The target is a DUF6188 family protein from an unclassified Actinotalea, possibly a single domain of it.

Target sequence: MYGLPAATDLSALNGLILLQVCVGQNEVILRFDDTSWIRVESAMRLVPNGATPIQEQDGVLRELFAALGAPIEAVQWTVEGTVRIRFQGRDAHVEIVDDDPHYESFMIQLKDQPAIVV

Starting minibinder sequence: MNIVKILLIIITPDGRKIRFQIPISKEELLKKFDEILEEIKEIAKEDNASFRIVVRITKNGKYEVSIEFYAENIESIKEKIEKLEKLLEEQ

All structures and effects on binding described here are computed, and none has been tested by experiment.

Round 1 makes the swaps R52F and I57Q in the binder's third strand. Arg52 only grazes target Val23 and Glu27, while Ile57 forms a backbone hydrogen bond with target Leu19 and rests against Leu19, Leu68 and Gly69. The variant ranks lower than the starting design. Phe52 meets target Cys22, Gly24 and Ile29, but Gln57 loses the backbone bond and most of the packing. A polar amide probably suits this leucine-lined patch poorly, although neither swap is tested alone.

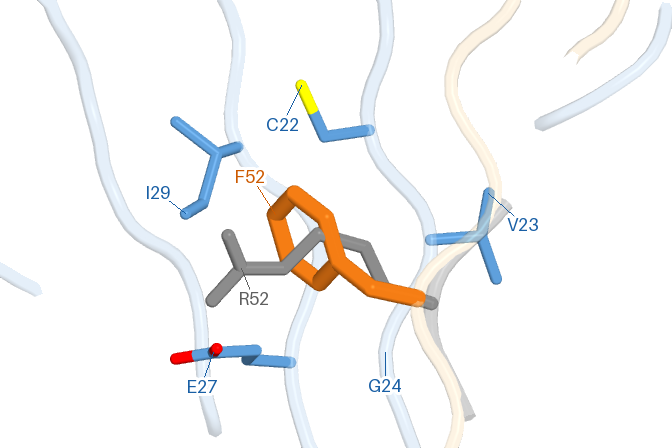
R52F near target Cys22, Gly24 and Ile29, with the old side chain gray, the new one orange and target residues blue. Only one of the repeated predictions is pictured each time, with dashes for its possible hydrogen bonds; the text follows the consensus of the predictions, so the two can differ.

Round 2 combines L29Q, F33L, R52K and V55P. Binder Leu29 and Arg52 make only glancing contacts, Phe33 lies against target Leu61 and Phe65, and Val55 pairs its backbone with target Val21 while touching Phe65 and Leu68. These swaps are predicted to weaken binding greatly, and no reliable bound arrangement emerges. Proline is a likely culprit, since it lacks the amide hydrogen used in strand pairing.

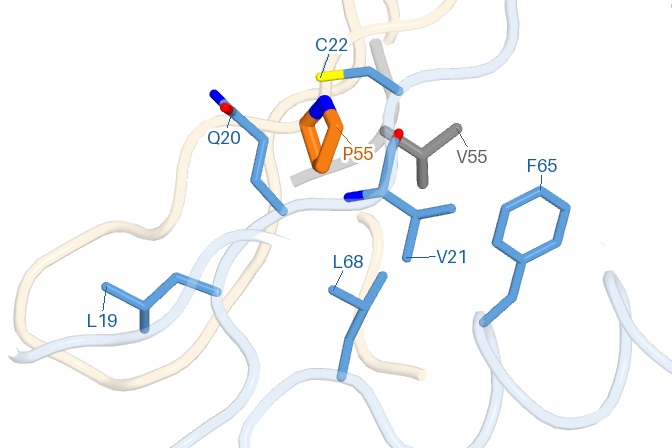
V55P, overlaid on the earlier design's pose, beside target Val21, Phe65 and Leu68.

Round 3 pairs D34N with V55A, which shortens that same valine. In the binder's first helix, Asp34 forms a salt bridge with target Arg62 but sits close to the like-charged Asp58. The ranking is essentially unchanged, so the starting design stays. Asn34 hardly reaches either residue. Ala55 loses target Leu68 but keeps Phe65 and the backbone bond, and new contacts from binder Leu30 and Phe33 may offset the losses.

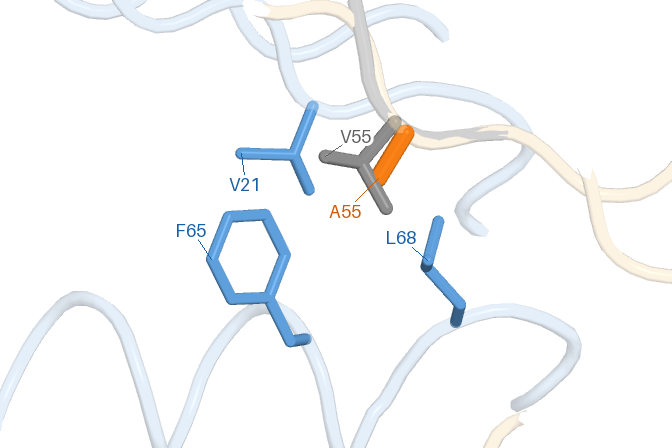
V55A with target Val21, Phe65 and Leu68.

Round 4 introduces K26E, L37I, F51Y and I57L. Binder Lys26 hydrogen-bonds to the backbone of target Ala66, and binder Leu37 has no stable contact. On the strand, Phe51 covers target Gly24 and Gln25, and Ile57 occupies the leucine-lined patch. The variant ranks about level with the start and is set aside. Glu26 loses contact, Ile37 brushes target Leu61, and Tyr51 keeps the phenylalanine's partners. Leu57 retains the backbone bond and target Leu68, so both conservative strand swaps appear tolerable.

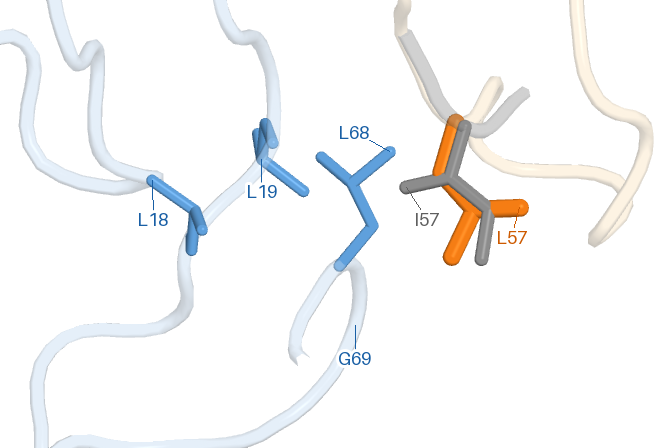
I57L with target Leu19, Leu68 and Gly69.

In round 5, F33Y and F51N alter two binder rings, the first against target Leu61 and Phe65 and the second against target Gly24 and Gln25. The pair ranks far worse, and the binder cannot be placed with confidence. A hydroxyl in nonpolar surroundings at 33, the loss of the ring at 51, or both could be responsible.

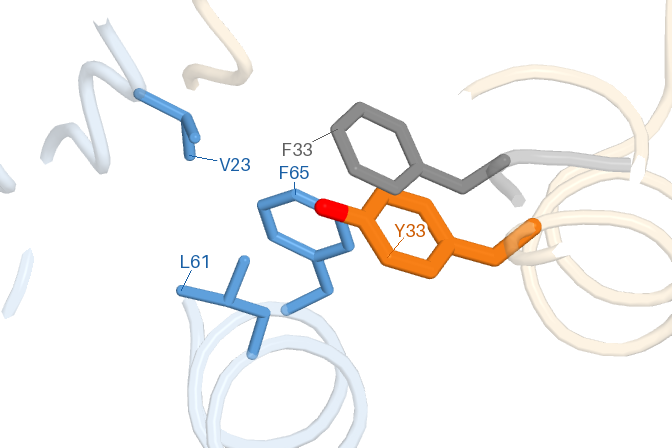
F33Y with target Val23, Leu61 and Phe65.

Round 6 tries L29I, F33T, F51L and V55R. Binder Phe33, Val55 and, faintly, Leu29 all meet target Phe65, while binder Phe51 lies on the target's Gly24–Gln25 loop. Binding is predicted to diminish sharply, with no dependable complex to inspect. A long, charged arginine probably fits badly beside target Phe65 and Leu68, but the other swaps may contribute.

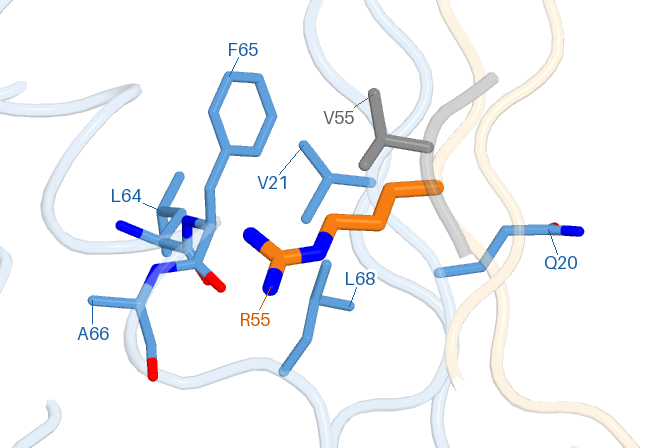
V55R, overlaid on the earlier design's pose, near target Val21, Phe65 and Leu68.

Round 7 applies F33Y, A49E, F51M and R52K. Besides the same two rings, it replaces binder Ala49, which grazes target Gln25, and the lightly engaged Arg52. This variant ranks far lower, and its position on the target is uncertain. As in round 5, tyrosine at 33 accompanies the loss of the ring at 51, so their effects cannot be separated.

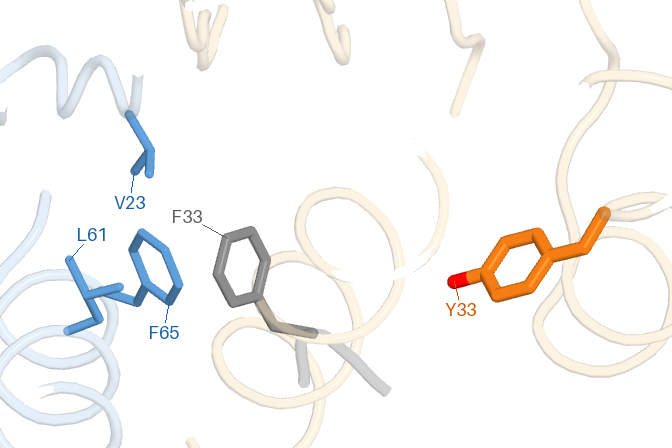
F33Y, overlaid on the earlier design's pose, beside target Val23, Leu61 and Phe65.

Round 8 makes Q21E, F33L, F51Y and I57L. Binder Gln21 has no lasting contact, whereas Phe33, Phe51 and Ile57 hold the packing contacts already described. The result ranks worse than the start. Leu33 touches target Arg62 and Phe65 but not Leu61, Tyr51 stays on the loop, and Leu57 keeps only its backbone bond. Because both strand swaps are tolerated in round 4, F33L or Q21E may be at fault, though the thinner packing at 57 could also matter.

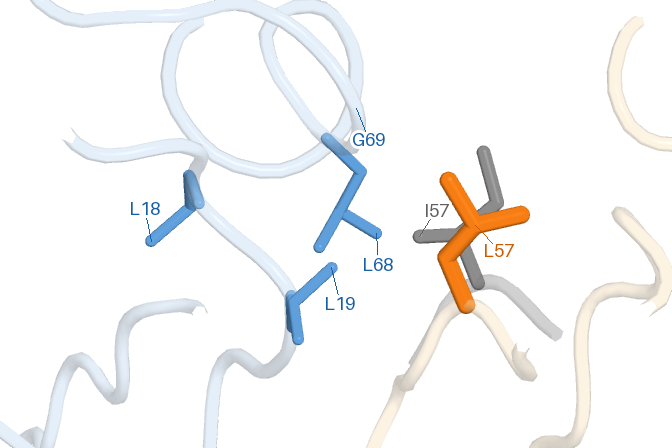
I57L among target Leu18, Leu19, Leu68 and Gly69.

Round 9 tests D34H alone, replacing the binder aspartate that lies by target Asp58 and Arg62. The swap is predicted to strengthen binding and gives the best design so far. His34 gives up the salt bridge but hydrogen-bonds to target Asp58. Turning a repulsion into a bond is the likely benefit. Asn34 in round 3 also removes the charge but makes no such bond, and that variant shows no gain.

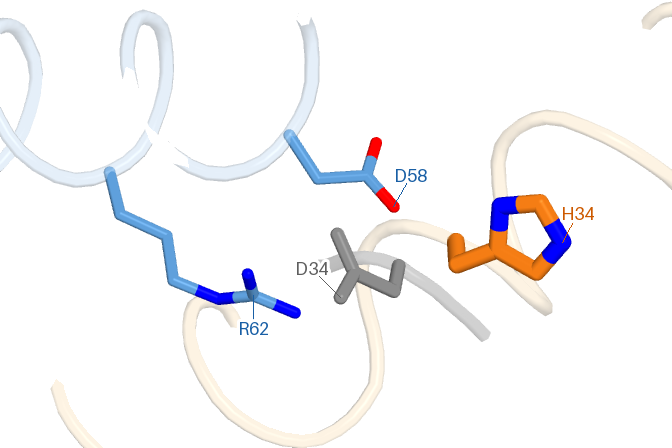
D34H with target Asp58 and Arg62.

Round 10 adds R56E to the His34 design, reversing the charge of a binder residue that leans on target Gln20. Predicted binding hardly changes, and arginine is retained. Glu56 keeps the contact and adds a hydrogen bond to Gln20, which may do little more than replace bonds to water.

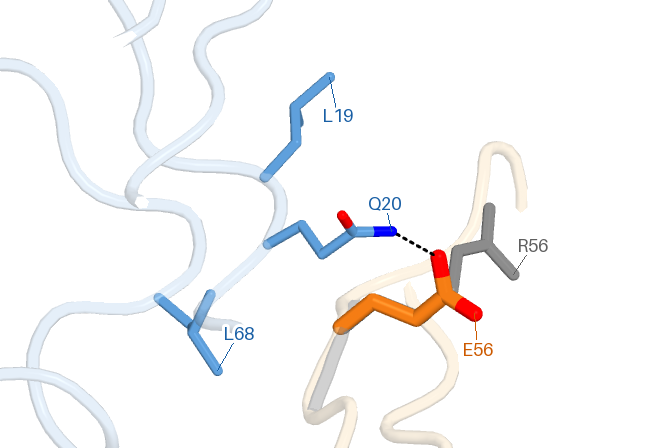
R56E with target Leu19, Gln20 and Leu68.

Round 11 brings in L8I, F33T, V55A and E79P. Binder Leu8 and Glu79 make no consistent contact. Phe33 here touches target Val23, Leu61 and Phe65, and Val55 touches target Phe65 and Leu68. The variant ranks higher, and all four swaps are carried forward. Thr33 meets target Arg62 and Phe65, Ala55 keeps its backbone bond and Phe65, and positions 8 and 79 remain unengaged. Binder Leu30 gains target Ala66 and binder Leu37 gains target Asp58 and Leu61, while binder Leu29 and Ile57 stop packing against Phe65 and Leu19, respectively. Smaller side chains may let the helix settle closer, but no single swap can be credited.

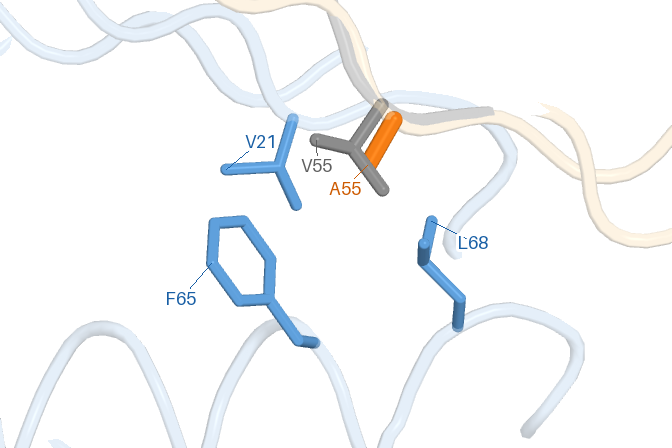
V55A beside target Val21, Phe65 and Leu68.

Round 12 consists of A49S, V54L, A55Q and I57F. Binder Ala49 skims target Gln25, Val54 rests on target Gln20, Ala55 faces target Phe65, and Ile57 contacts target Leu68 and Gly69. The combination ranks far below the best design so far and yields no trustworthy complex. Enlarging three residues on the pairing strand may keep the backbones from meeting.

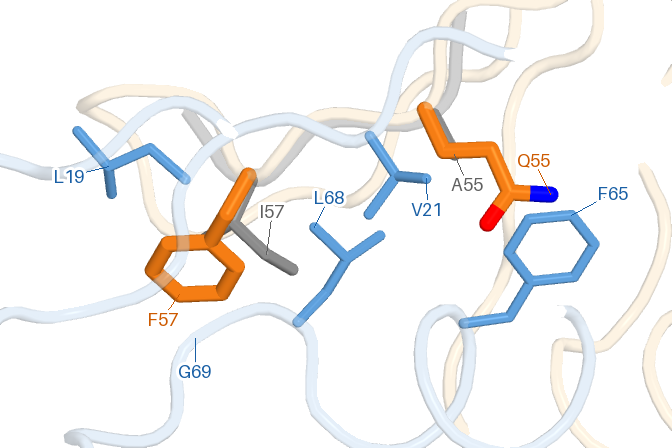
A55Q and I57F with target Leu19, Val21, Phe65 and Leu68.

Round 13 makes K26A, E38L, A49E and V54T. Binder Lys26 and Ala49 lightly touch target Ala66 and Gln25, respectively, Glu38 lies near the like-charged target Asp58, and Val54 contacts target Gln20. Together the swaps are predicted to diminish binding greatly. Ala26 and Leu38 have no stable partners, Glu49 still skims Gln25, and Thr54 touches target Gln20 and Cys22. These modest changes do not explain so large a drop.

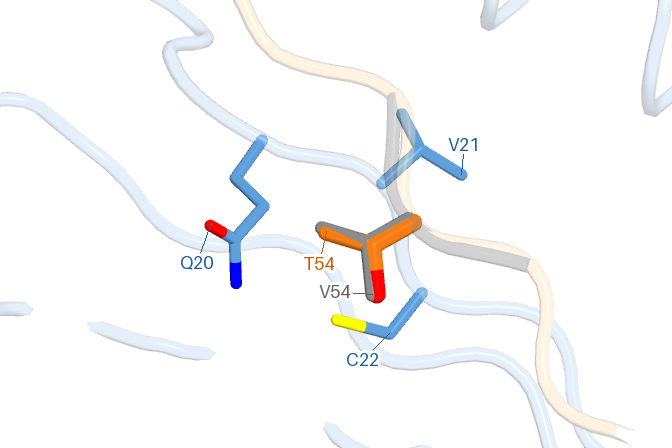
V54T with target Gln20, Val21 and Cys22.

In round 14, R56I replaces the binder arginine lying against target Gln20. It ranks about the same and is not kept. Ile56 makes only faint contact with target Leu19, Gln20 and Leu68. Taken with round 10, this suggests that the side chain at 56 contributes little.

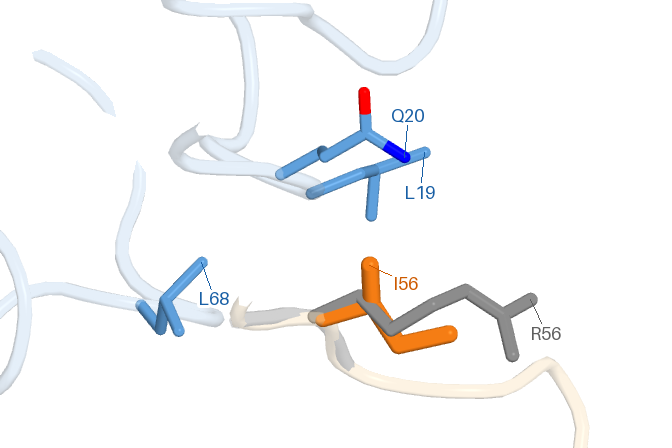
R56I beside target Leu19, Gln20 and Leu68.

Round 15 combines L37Y, F51N, A55W and Y63M. Binder Leu37 sits against target Asp58 and Leu61, Phe51 against target Gly24 and Gln25, and Ala55 against target Phe65. Binder Tyr63 touches target Phe65 and Leu68 and hydrogen-bonds to the Phe65 backbone. The variant ranks much worse, with no well-defined binding mode. Tryptophan is probably too bulky for position 55, and the other swaps also put existing contacts at risk.

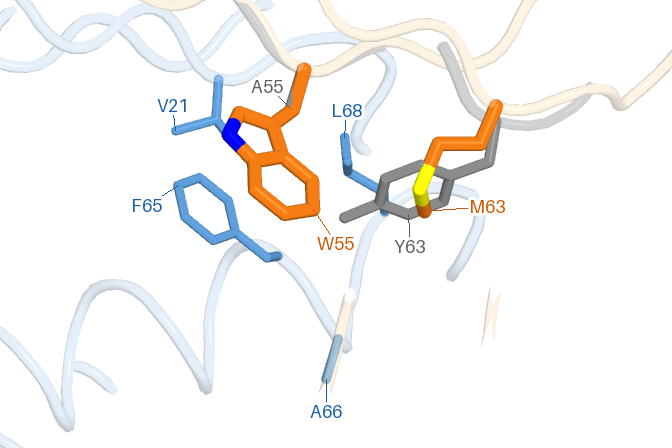
A55W and Y63M with target Val21, Phe65, Ala66 and Leu68.

Round 16 pairs K41R with Y63E. Binder Lys41 forms a salt bridge with target Asp58, and Tyr63 engages target Phe65 and Leu68. The pair is predicted to boost binding, and both swaps join the best design so far. Arg41 preserves the bridge, Glu63 touches only target Leu68, and binder Lys26 now hydrogen-bonds to the Phe65 backbone. Arginine may engage the carboxylate better, and Lys26 may compensate for the tyrosine's lost bond, but the contributions are not isolated.

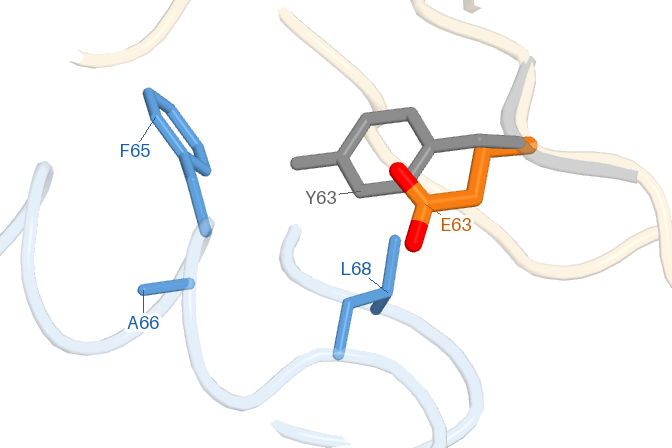
Y63E with target Phe65, Ala66 and Leu68.

Round 17 tries I53E and A55F. Binder Ile53 meets target Val23 through both backbone pairing and packing, while Ala55 pairs with target Val21 and touches Phe65. Binding is predicted to weaken substantially. Both backbone bonds survive, but Glu53 loses its packing, and Phe55 presses against target Val21 and Phe65. In the helix, Leu29 gains target Phe65, Lys26 and Thr33 lose it, and Leu37 loses target Asp58. The ring may displace the helix, and a charge beside target Val23 may add to the cost.

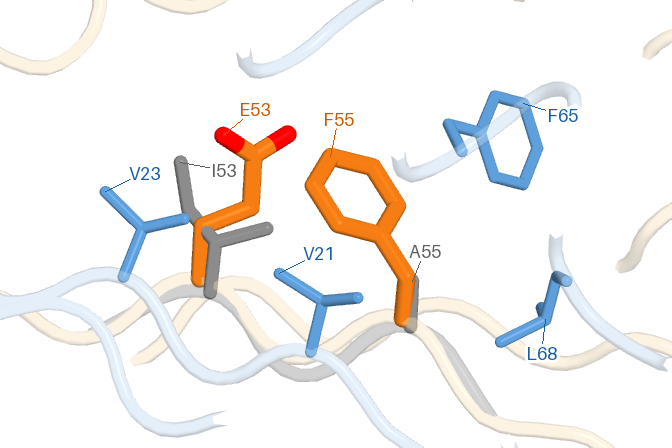
A55F and I53E with target Val21, Val23, Phe65 and Leu68.

Round 18 applies R41H, F51M, V54F and I57T. Binder Arg41 bridges to target Asp58, Phe51 touches target Gln25, Val54 spans target Gln20 and Cys22, and Ile57 contacts target Leu19, Leu68 and Gly69. The variant ranks far lower. His41 loses the bridge, Met51 only brushes the target, Phe54 loses Gln20, and Thr57 loses Gly69. These losses probably outweigh a new salt bridge between binder Arg52 and target Glu27.

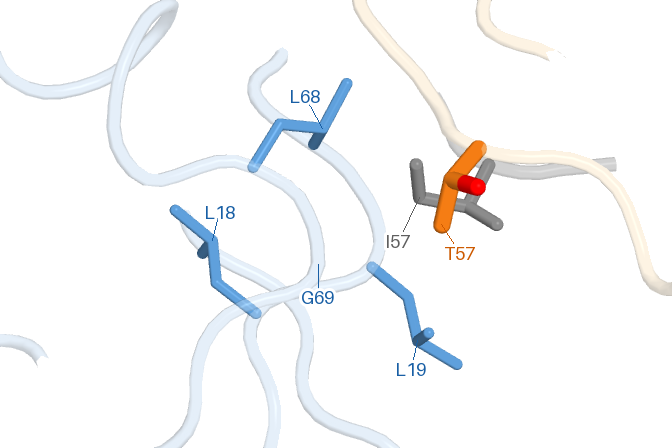
I57T with target Leu19, Leu68 and Gly69.

The best design overall is that of round 16, which carries L8I, F33T, D34H, K41R, V55A, Y63E and E79P. It ranks far better than the start, and its interface is predicted with confidence.

Final sequence: MNIVKILIIIITPDGRKIRFQIPISKEELLKKTHEILEEIREIAKEDNASFRIVARITKNGKEEVSIEFYAENIESIKPKIEKLEKLLEEQ

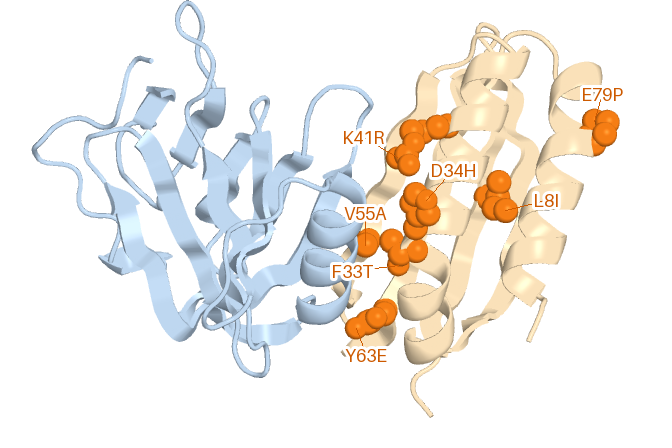
The final complex, with the target pale blue, the binder pale orange and side chains that differ from the start as orange spheres.

The predictions favor a binder whose strand pairs through positions 53, 55 and 57 with the backbone of target Val23, Val21 and Leu19. Isoleucine suits 53 and 57, while 55, facing target Phe65, calls for a small nonpolar residue such as alanine or valine. An aromatic ring at 51 and valine at 54 are present in every design that holds or improves its rank, whereas 56 accepts varied chemistry. On the helix, the favored set is leucine at 30 and 37 with threonine at 33, covering target Leu61, Arg62 and Phe65, and histidine at 34 with arginine at 41, offering target Asp58 a hydrogen bond and a positive charge.

The predictions disfavor aspartate at 34 relative to histidine. On the less direct evidence of combined swaps, they also argue against proline or large residues at 55, a negative charge at 53, polar residues at 57, tyrosine at 33 and removal of the ring at 51.